Designing a minibinder against Roseovarius ParE

A phenylalanine on a strand near the N-terminus is the most distinctive residue of this site on the plasmid stabilization protein ParE from Roseovarius. The rest of the surface is largely helical, mixing charged side chains with small polar and nonpolar ones. All structures and outcomes here came from computational prediction, and no binding was measured experimentally.

The target sequence, possibly one domain of the protein: MPGSYRFSRRTAERLSEIATWTNATFGPAQADRCERLFIDRLAALTEGRVQTRPLSRLTGAAHHETLTTLKVGRHLLILLPEPQGWVVIDILHDAQNLTDRDFDQEEP

The starting 77-residue minibinder: QKLTKADKNALENYLEILKIRKEKFEKLGKGGSALKKVEKFISELEKALKDNNGKSYKQIRSMLLRFRVRFLSSAKQ

Computed backbone of the complex, before any changes:
């Protein structure tokens, strides 16, 4: 049976913000394509068609040893693995500084 | 086509995003008409997920696109 994923409340808030920003900047068709990328990429993850990368390998910091990442377009999903799937705990934009982030308390 | 588990999972998470958006409209005091449209769309999505009334993921995505054109454009103000 394929795994699943769920969004933390923080991630749901960031997705709403991304949709609003993308629509205001590039229009509703681009906002829909952006959201579709997230959904399609997460479906691929739950079906085993893509792999995540440990966050610690991207940051060099050991304090996020249990977290993994998945790139979606210009965004990076921060994932917490669970026995039946993943929790998406945060989303970062490509331009954000990864090395100084505290994912337990971050806002973009 | 009927909803797969993955499609249902994605749509349930999207519903949470819409509820967050509704809360933000309520806090800003904005958009009586826009707020009613968000509420109506949330209700329609909840009904579709609960009843599994034959709407496919693509059909529900099409509904979401129409809503976004109306809702996100007004949110620019």
């Amino acid at each position: 049976m394929p795994g699943s994923y769920r969004f933390s409340r923080r991630t749901a808030e960031r997705l709403s913000e991304i949709a609003t920003w993308t629509n205001a900047t590039f229009g509703p068709a681009q906002a829909d394509r952006c959201e579709r990328l997230f959904i399609d990429r997460l479906a691929a993850l739950t079906e085993g068609r893509v792999q995540t990368r440990p966050l610690s390998r991207l940051t060099g910091a050991a304090h996020h040893e249990t977290l993994t990442t998945l790139k979606v377009g210009r965004h990076l999903l921060i994932l917490l693995p669970e026995p039946q799937g993943w929790v998406v705990i945060d989303i970062l934009h490509d331009a954000q500084n990864l090395t100084d982030r505290d994912f337990d308390q971050e806002e973009p | 086509q009927k909803l797969t588990k993955a499609d249902k999972n994605a749509l349930e998470n999207y519903l949470e995003i819409l509820k967050i958006r509704k809360e933000k409209f309520e806090k800003l005091g904005k958009g009586g008409s826009a707020l009613k449209k968000v509420e109506k769309f949330i209700s329609e999505l909840e009904k579709a997920l609960k009843d599994n009334n034959g709407k496919s993921y693509k059909q529900i995505r099409s509904m979401l696109l129409r809503f976004r054109v109306r809702f996100l454009s007004s949110a620019k103000q």

The starting design could not be placed on the target with confidence. Each step made two substitutions in the best design so far and was compared with it.

Step 1 introduced N9→H in the binder's first helix and L72→Q in its third, and underperformed in silico. Neither version had a dependable binding mode, so contacts could not explain the difference.

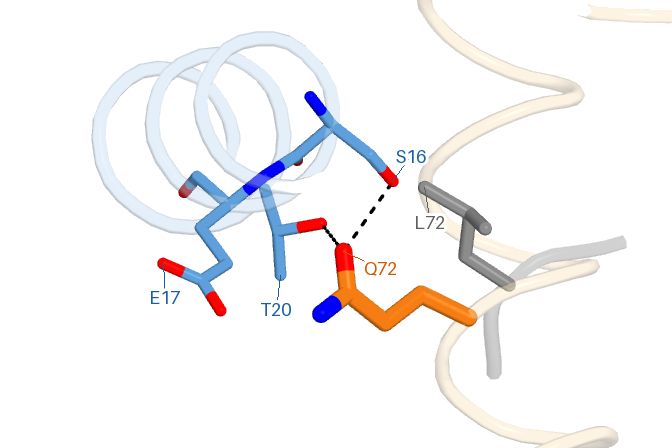
L72→Q near target S16, E17 and T20, with the old binder laid onto the new pose, the old side chain gray, the new one orange and target residues blue. Here and below, any dashes link polar atoms that lie close in one sampled model; a bond that most other predictions lack is treated as absent in the text.

Step 2, E23→N in the first helix with R68→L in the third, was predicted to be harmful. It removed a charge from each helix, but the placement remained too uncertain to say why that mattered.

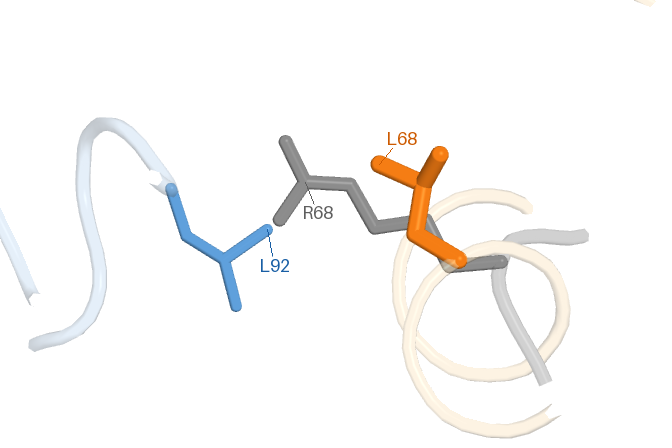
R68→L near target L92, with the old binder laid onto the new pose.

In step 3, E23→Q and R61→S, the latter in the third helix, underperformed in silico. Again an acid and a base became neutral, with no reliable interface to interpret. The starting design remained the best design so far.

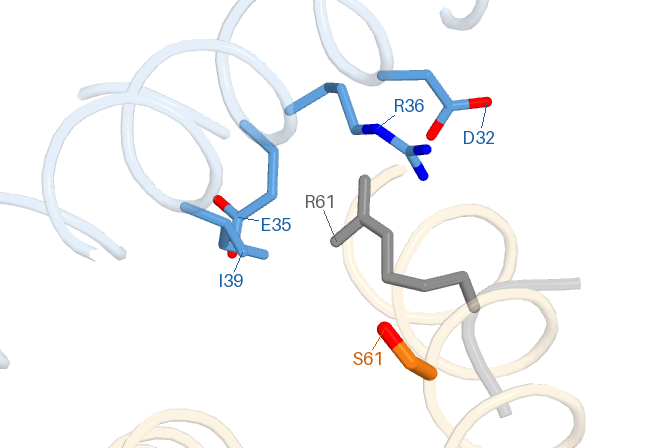
R61→S with target D32, E35, R36 and I39.

Step 4 made E16→Y and I20→V, both in the first helix, and outperformed the start in silico by a wide margin. The binder now had a credible position, with its Y16 against target F7, R9 and A12 and its V20 against A12. Tyrosine offers a broad ring to a phenylalanine and to an arginine's aliphatic stem, which plausibly suited this patch better than a carboxylate did. The gain belonged to the pair, however, and both were carried forward.

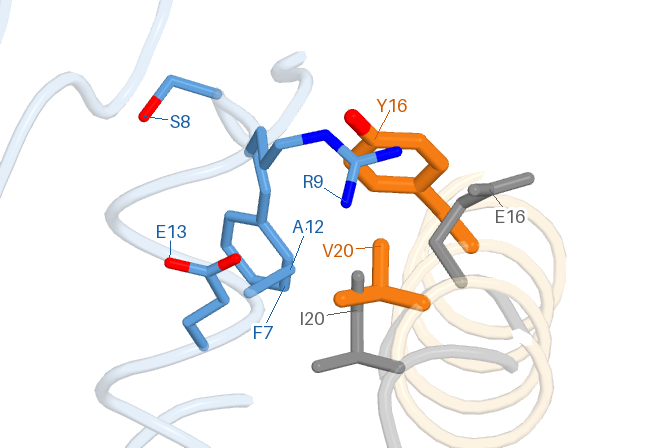
E16→Y and I20→V with target F7, S8, R9, A12 and E13.

Step 5 combined A6→M with R61→M and was predicted to be very harmful. In the first helix, M6 pressed against target E47, which alanine had only grazed. Binder R61 had formed a salt bridge with target D32 while lying against the similarly charged R36, and methionine kept no lasting contact. The lost charge pair may have mattered, as may the greasy side chain beside an acid.

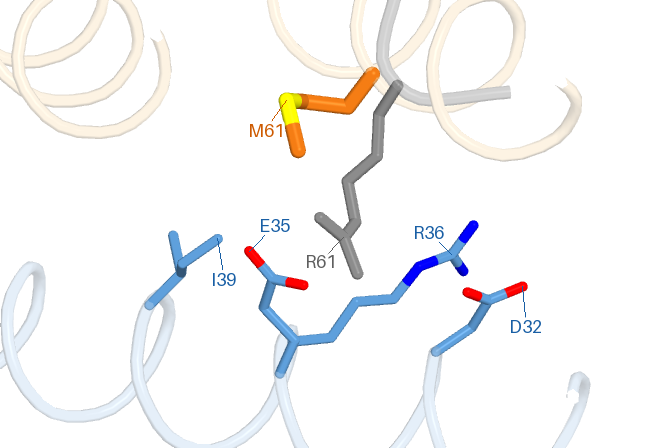
R61→M with target D32, E35, R36 and I39.

A6→L and Y57→I, in step 6, underperformed in silico. Binder L6 reached target A43 as well as E47, while I57 in the third helix lost the tyrosine's faint contact with target I39. For a second time, more contact at position 6 had come without a better design.

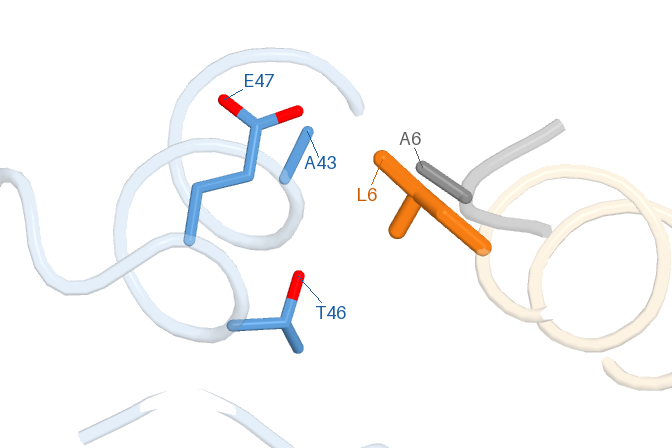
A6→L with target A43, T46 and E47.

Step 7 changed R68→A and V69→I in the third helix, a pair predicted to be harmful. Binder R68 had lain along target E35 and formed a salt bridge with it, which alanine could not do. V69 had fitted against target N23 and P28, whereas the larger isoleucine only brushed those and D32. The close approach of binder R61 to target R36 also disappeared, but any relief from repulsion apparently did not cover the losses.

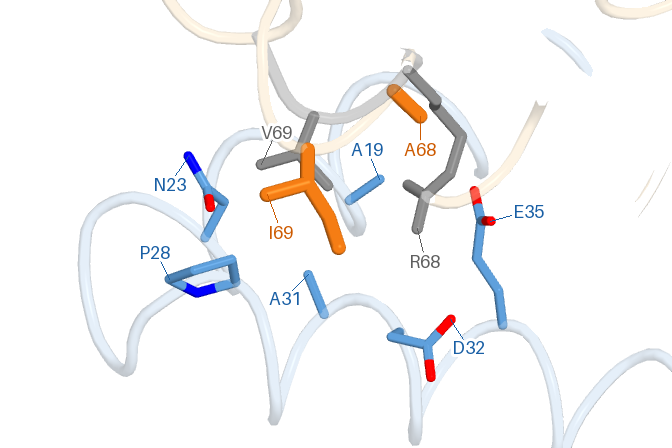
R68→A and V69→I with target A19, N23, P28, A31, D32 and E35.

Step 8 put N9→P and K24→I into the first helix and underperformed badly in silico. The binder no longer had a trustworthy placement. Its N9 had rested on target S4 and Y5 and hydrogen bonded to the Y5 backbone, while K24 had only skimmed E13. Proline lacks that side-chain amide and tends to bend a helix, making it the likelier culprit.

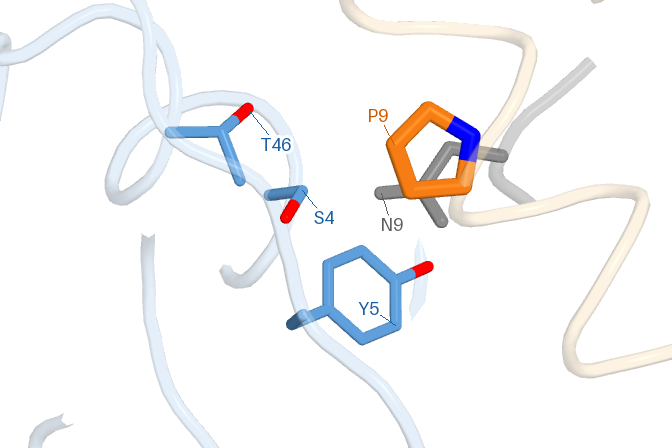
N9→P with target S4, Y5 and T46.

In step 9, R61→Y and Q77→R were predicted to be harmless, with no real gain. Binder Y61 gave up the arginine's contacts with target D32 and R36 and settled against I39, and binder Y14 gained a hydrogen bond to target E35. The terminal residue 77 stayed clear of the target either way. The D32 bridge therefore seemed replaceable when other contacts compensated. The step 4 design remained the best design so far.

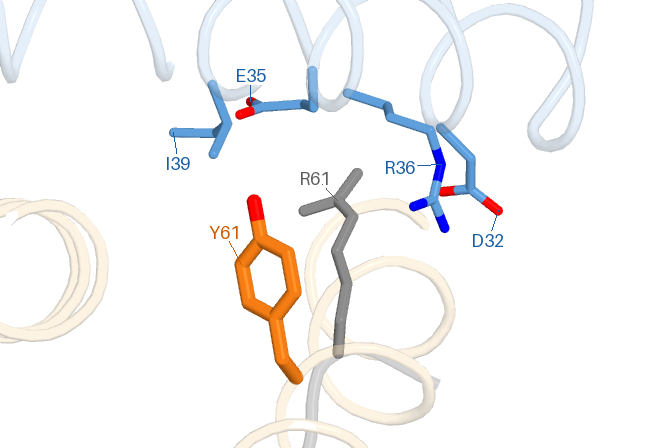
R61→Y with target D32, E35, R36 and I39.

Step 10, E23→S with Y57→V, underperformed in silico. Binder E23 had formed a salt bridge with target R9, which the short, neutral serine could scarcely reach. V57 lost the light touch on target I39, as I57 had. The missing bridge was a natural explanation, though both replacements of Y57 had now appeared in weaker designs.

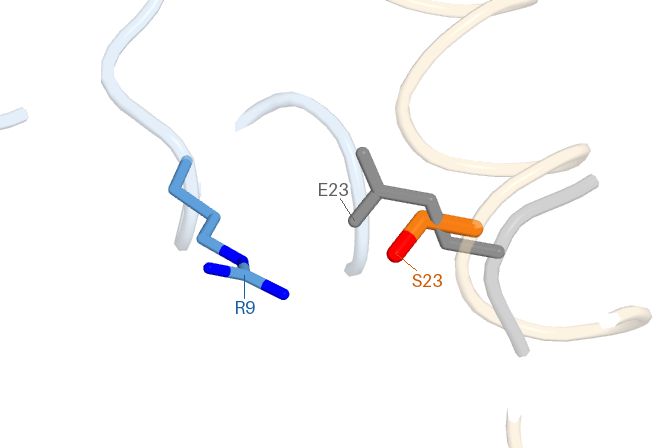
E23→S with target R9.

For step 11, the third-helix substitutions V69→A and S73→T were predicted to be harmless but were not kept. Binder A69 traded a snug fit on target N23 and P28 for glancing contacts with N23 and D32, and T73 lost the serine's hydrogen bond to N23. The bond from binder Y14 to target E35 appeared again and may have offset these losses.

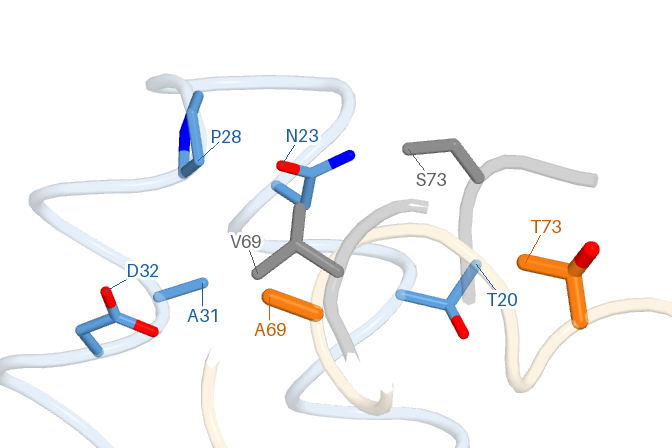
V69→A and S73→T with target T20, N23, P28, A31 and D32.

Step 12 paired R21→M in the first helix with R68→I and was predicted to be severely harmful. Binder R21 had hydrogen bonded to target S16, and R68 had bridged to E35. Neither nonpolar replacement could supply such an interaction, and the binding mode became uncertain. This step alone could not say which loss mattered more.

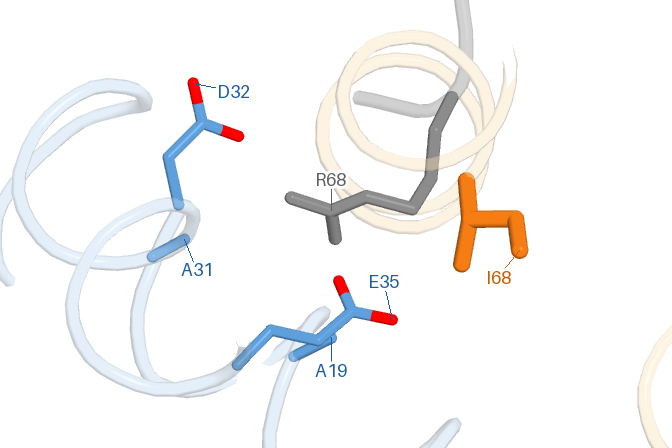
R68→I with target A19, A31, D32 and E35.

K24→G and V69→A, in step 13, underperformed in silico. Binder G24 lost the slight contact with target E13, A69 rested on P28 alone, and R61 no longer lay close to target R36. Since A69 had been tolerated in step 11, suspicion fell on glycine, whose flexibility can destabilize a helix.

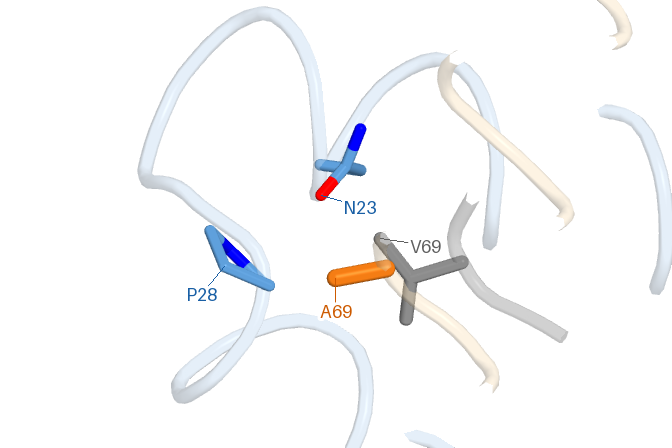
V69→A with target N23 and P28.

Step 14 made L65→I and L72→I in the third helix and outperformed the best design so far in silico. Binder L65 had contacted target D32, and isoleucine extended this to E35 and R36, presumably covering the carbon portions of these charged side chains. I72 lost the leucine's contact with target A19. Elsewhere, binder Y14 gained its hydrogen bond to E35, and V20 left target A12. Branching closer to the backbone may have reseated the helix, but neither substitution could be credited alone. Both were carried forward.

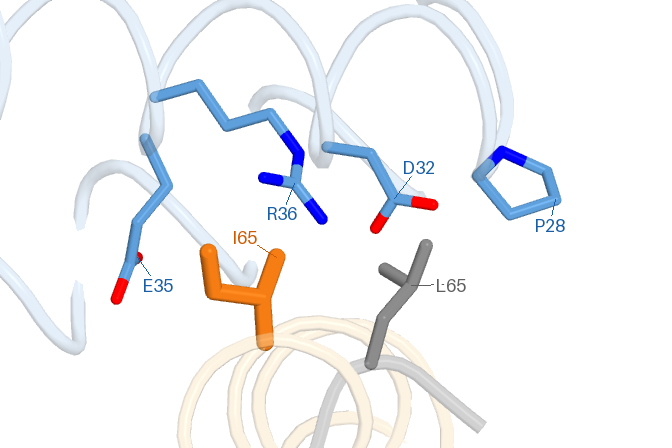
L65→I with target P28, D32, E35 and R36.

Step 15 tried R61→Y with the reversal I72→L, and was predicted to be harmful. Binder R61, by now without its D32 bridge, had merely sat near target R36, and tyrosine again found I39. L72 grazed target T20, where isoleucine had made no stable contact. The contacts did not explain the decline, although the earlier tolerance of Y61 hinted that isoleucine was preferable at 72.

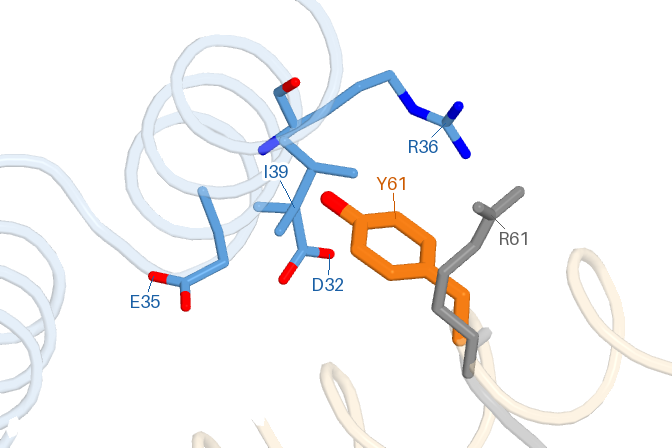
R61→Y with target D32, E35, R36 and I39.

In step 16, R61→Y and R68→I underperformed heavily in silico. Binder Y61 lay against target R36 and I39, and binder R21 came to rest on target S16. I68, however, lost both the arginine's salt bridge to E35 and its hydrogen bond to S16. Added packing apparently could not replace a long, charged side chain linking these polar groups.

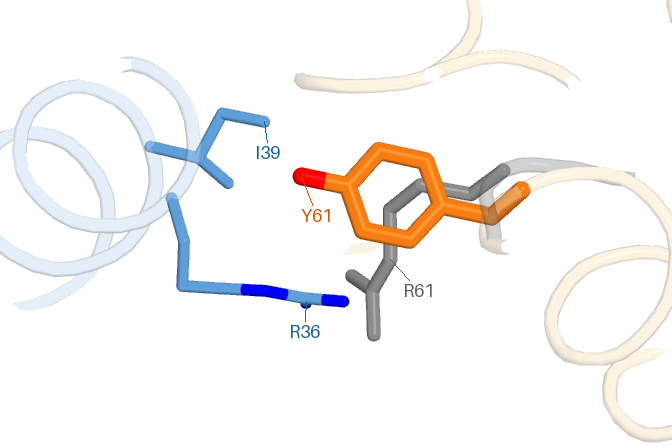
R61→Y with target R36 and I39.

Step 17 introduced K5→P and R21→M in the first helix, and was predicted to be helpful. Binder K5 had hydrogen bonded to the backbone of target G3, R21 had lightly touched S16, and neither replacement held a contact, so the contacts did not account for the gain. Proline is often comfortable in a helix's first turn and may have steadied it. Both were carried forward, and the tolerance of M21 pointed to R68→I as the main problem in step 12.

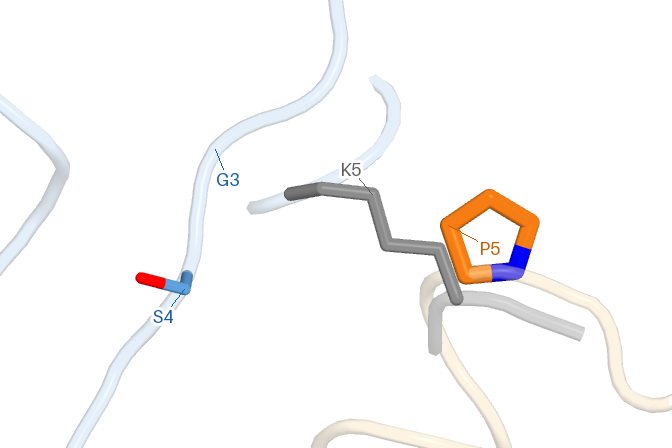
K5→P with target G3 and S4.

Step 18, R68→I with I72→L, was predicted to be very harmful. Binder R68 had still been bridging to target E35, I72 had come to lie against S16, and without them the binder could not be placed reliably. R68 was never changed alone, but every design that replaced it fared worse.

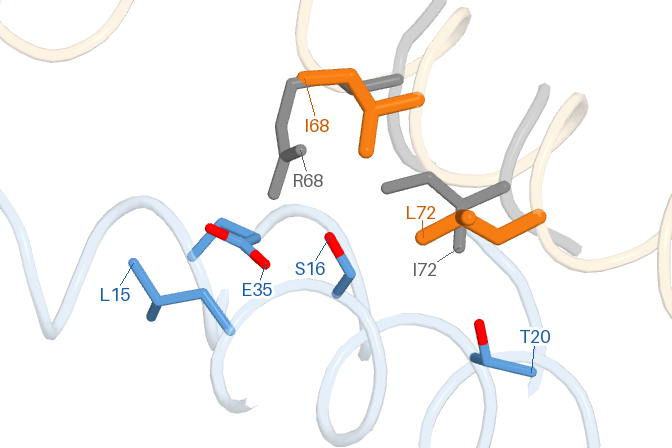
R68→I and I72→L with target L15, S16, T20 and E35.

The best design overall came from step 17 and carried K5→P, E16→Y, I20→V, R21→M, L65→I and L72→I. It far outperformed the start in silico and had a confidently predicted interface.

Its sequence: QKLTPADKNALENYLYILKVMKEKFEKLGKGGSALKKVEKFISELEKALKDNNGKSYKQIRSMLIRFRVRFISSAKQ

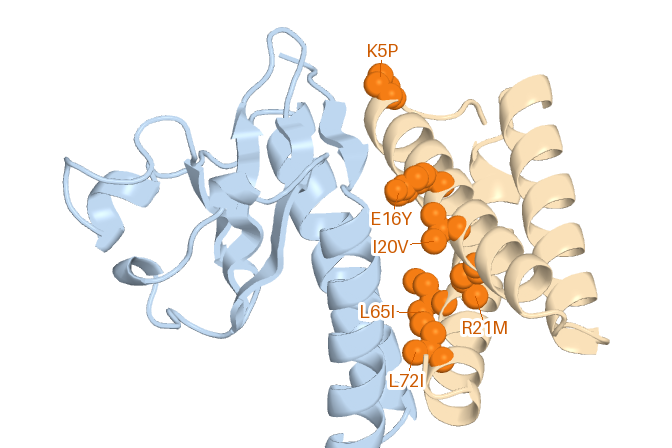
The final complex, with the target pale blue, the binder pale orange and side chains that differ from the start as orange spheres.

The predictions favor a binder that meets this target with two helices. On the first, they favor amides at binder positions 9 and 13, where N9 hydrogen bonded to the backbone of target Y5 and N13 to that of Y5 and F7. Target F7 was covered by an aromatic ring and an aliphatic side chain, binder Y16 and I17. Binder E23 supplied an acid for target R9, Y14 bonded to E35 while resting on I39, and the small A6 fitted against A43 and E47. N13, Y14 and I17 were never varied, so their roles rest on the modelled structure alone.

On the third helix, the predictions most consistently favor arginine at binder position 68, facing target E35. They also favor isoleucines at 65, over D32 and E35, and at 72, against S16. Binder R70 bridged to target D32, though it too was never varied, while the compact V69 fitted against N23, P28 and A31, and S73 hydrogen bonded to N23. Position 61, beside target R36, kept its arginine and accepted tyrosine in only one of the combinations tried.

Above all, the predictions argue against a nonpolar residue at binder position 68. With less certainty, since substitutions always came in pairs, they disfavor proline or glycine well inside the first helix, a bulky hydrophobic residue at 6, methionine at 61, and loss of the acid at 23 or the tyrosine at 57.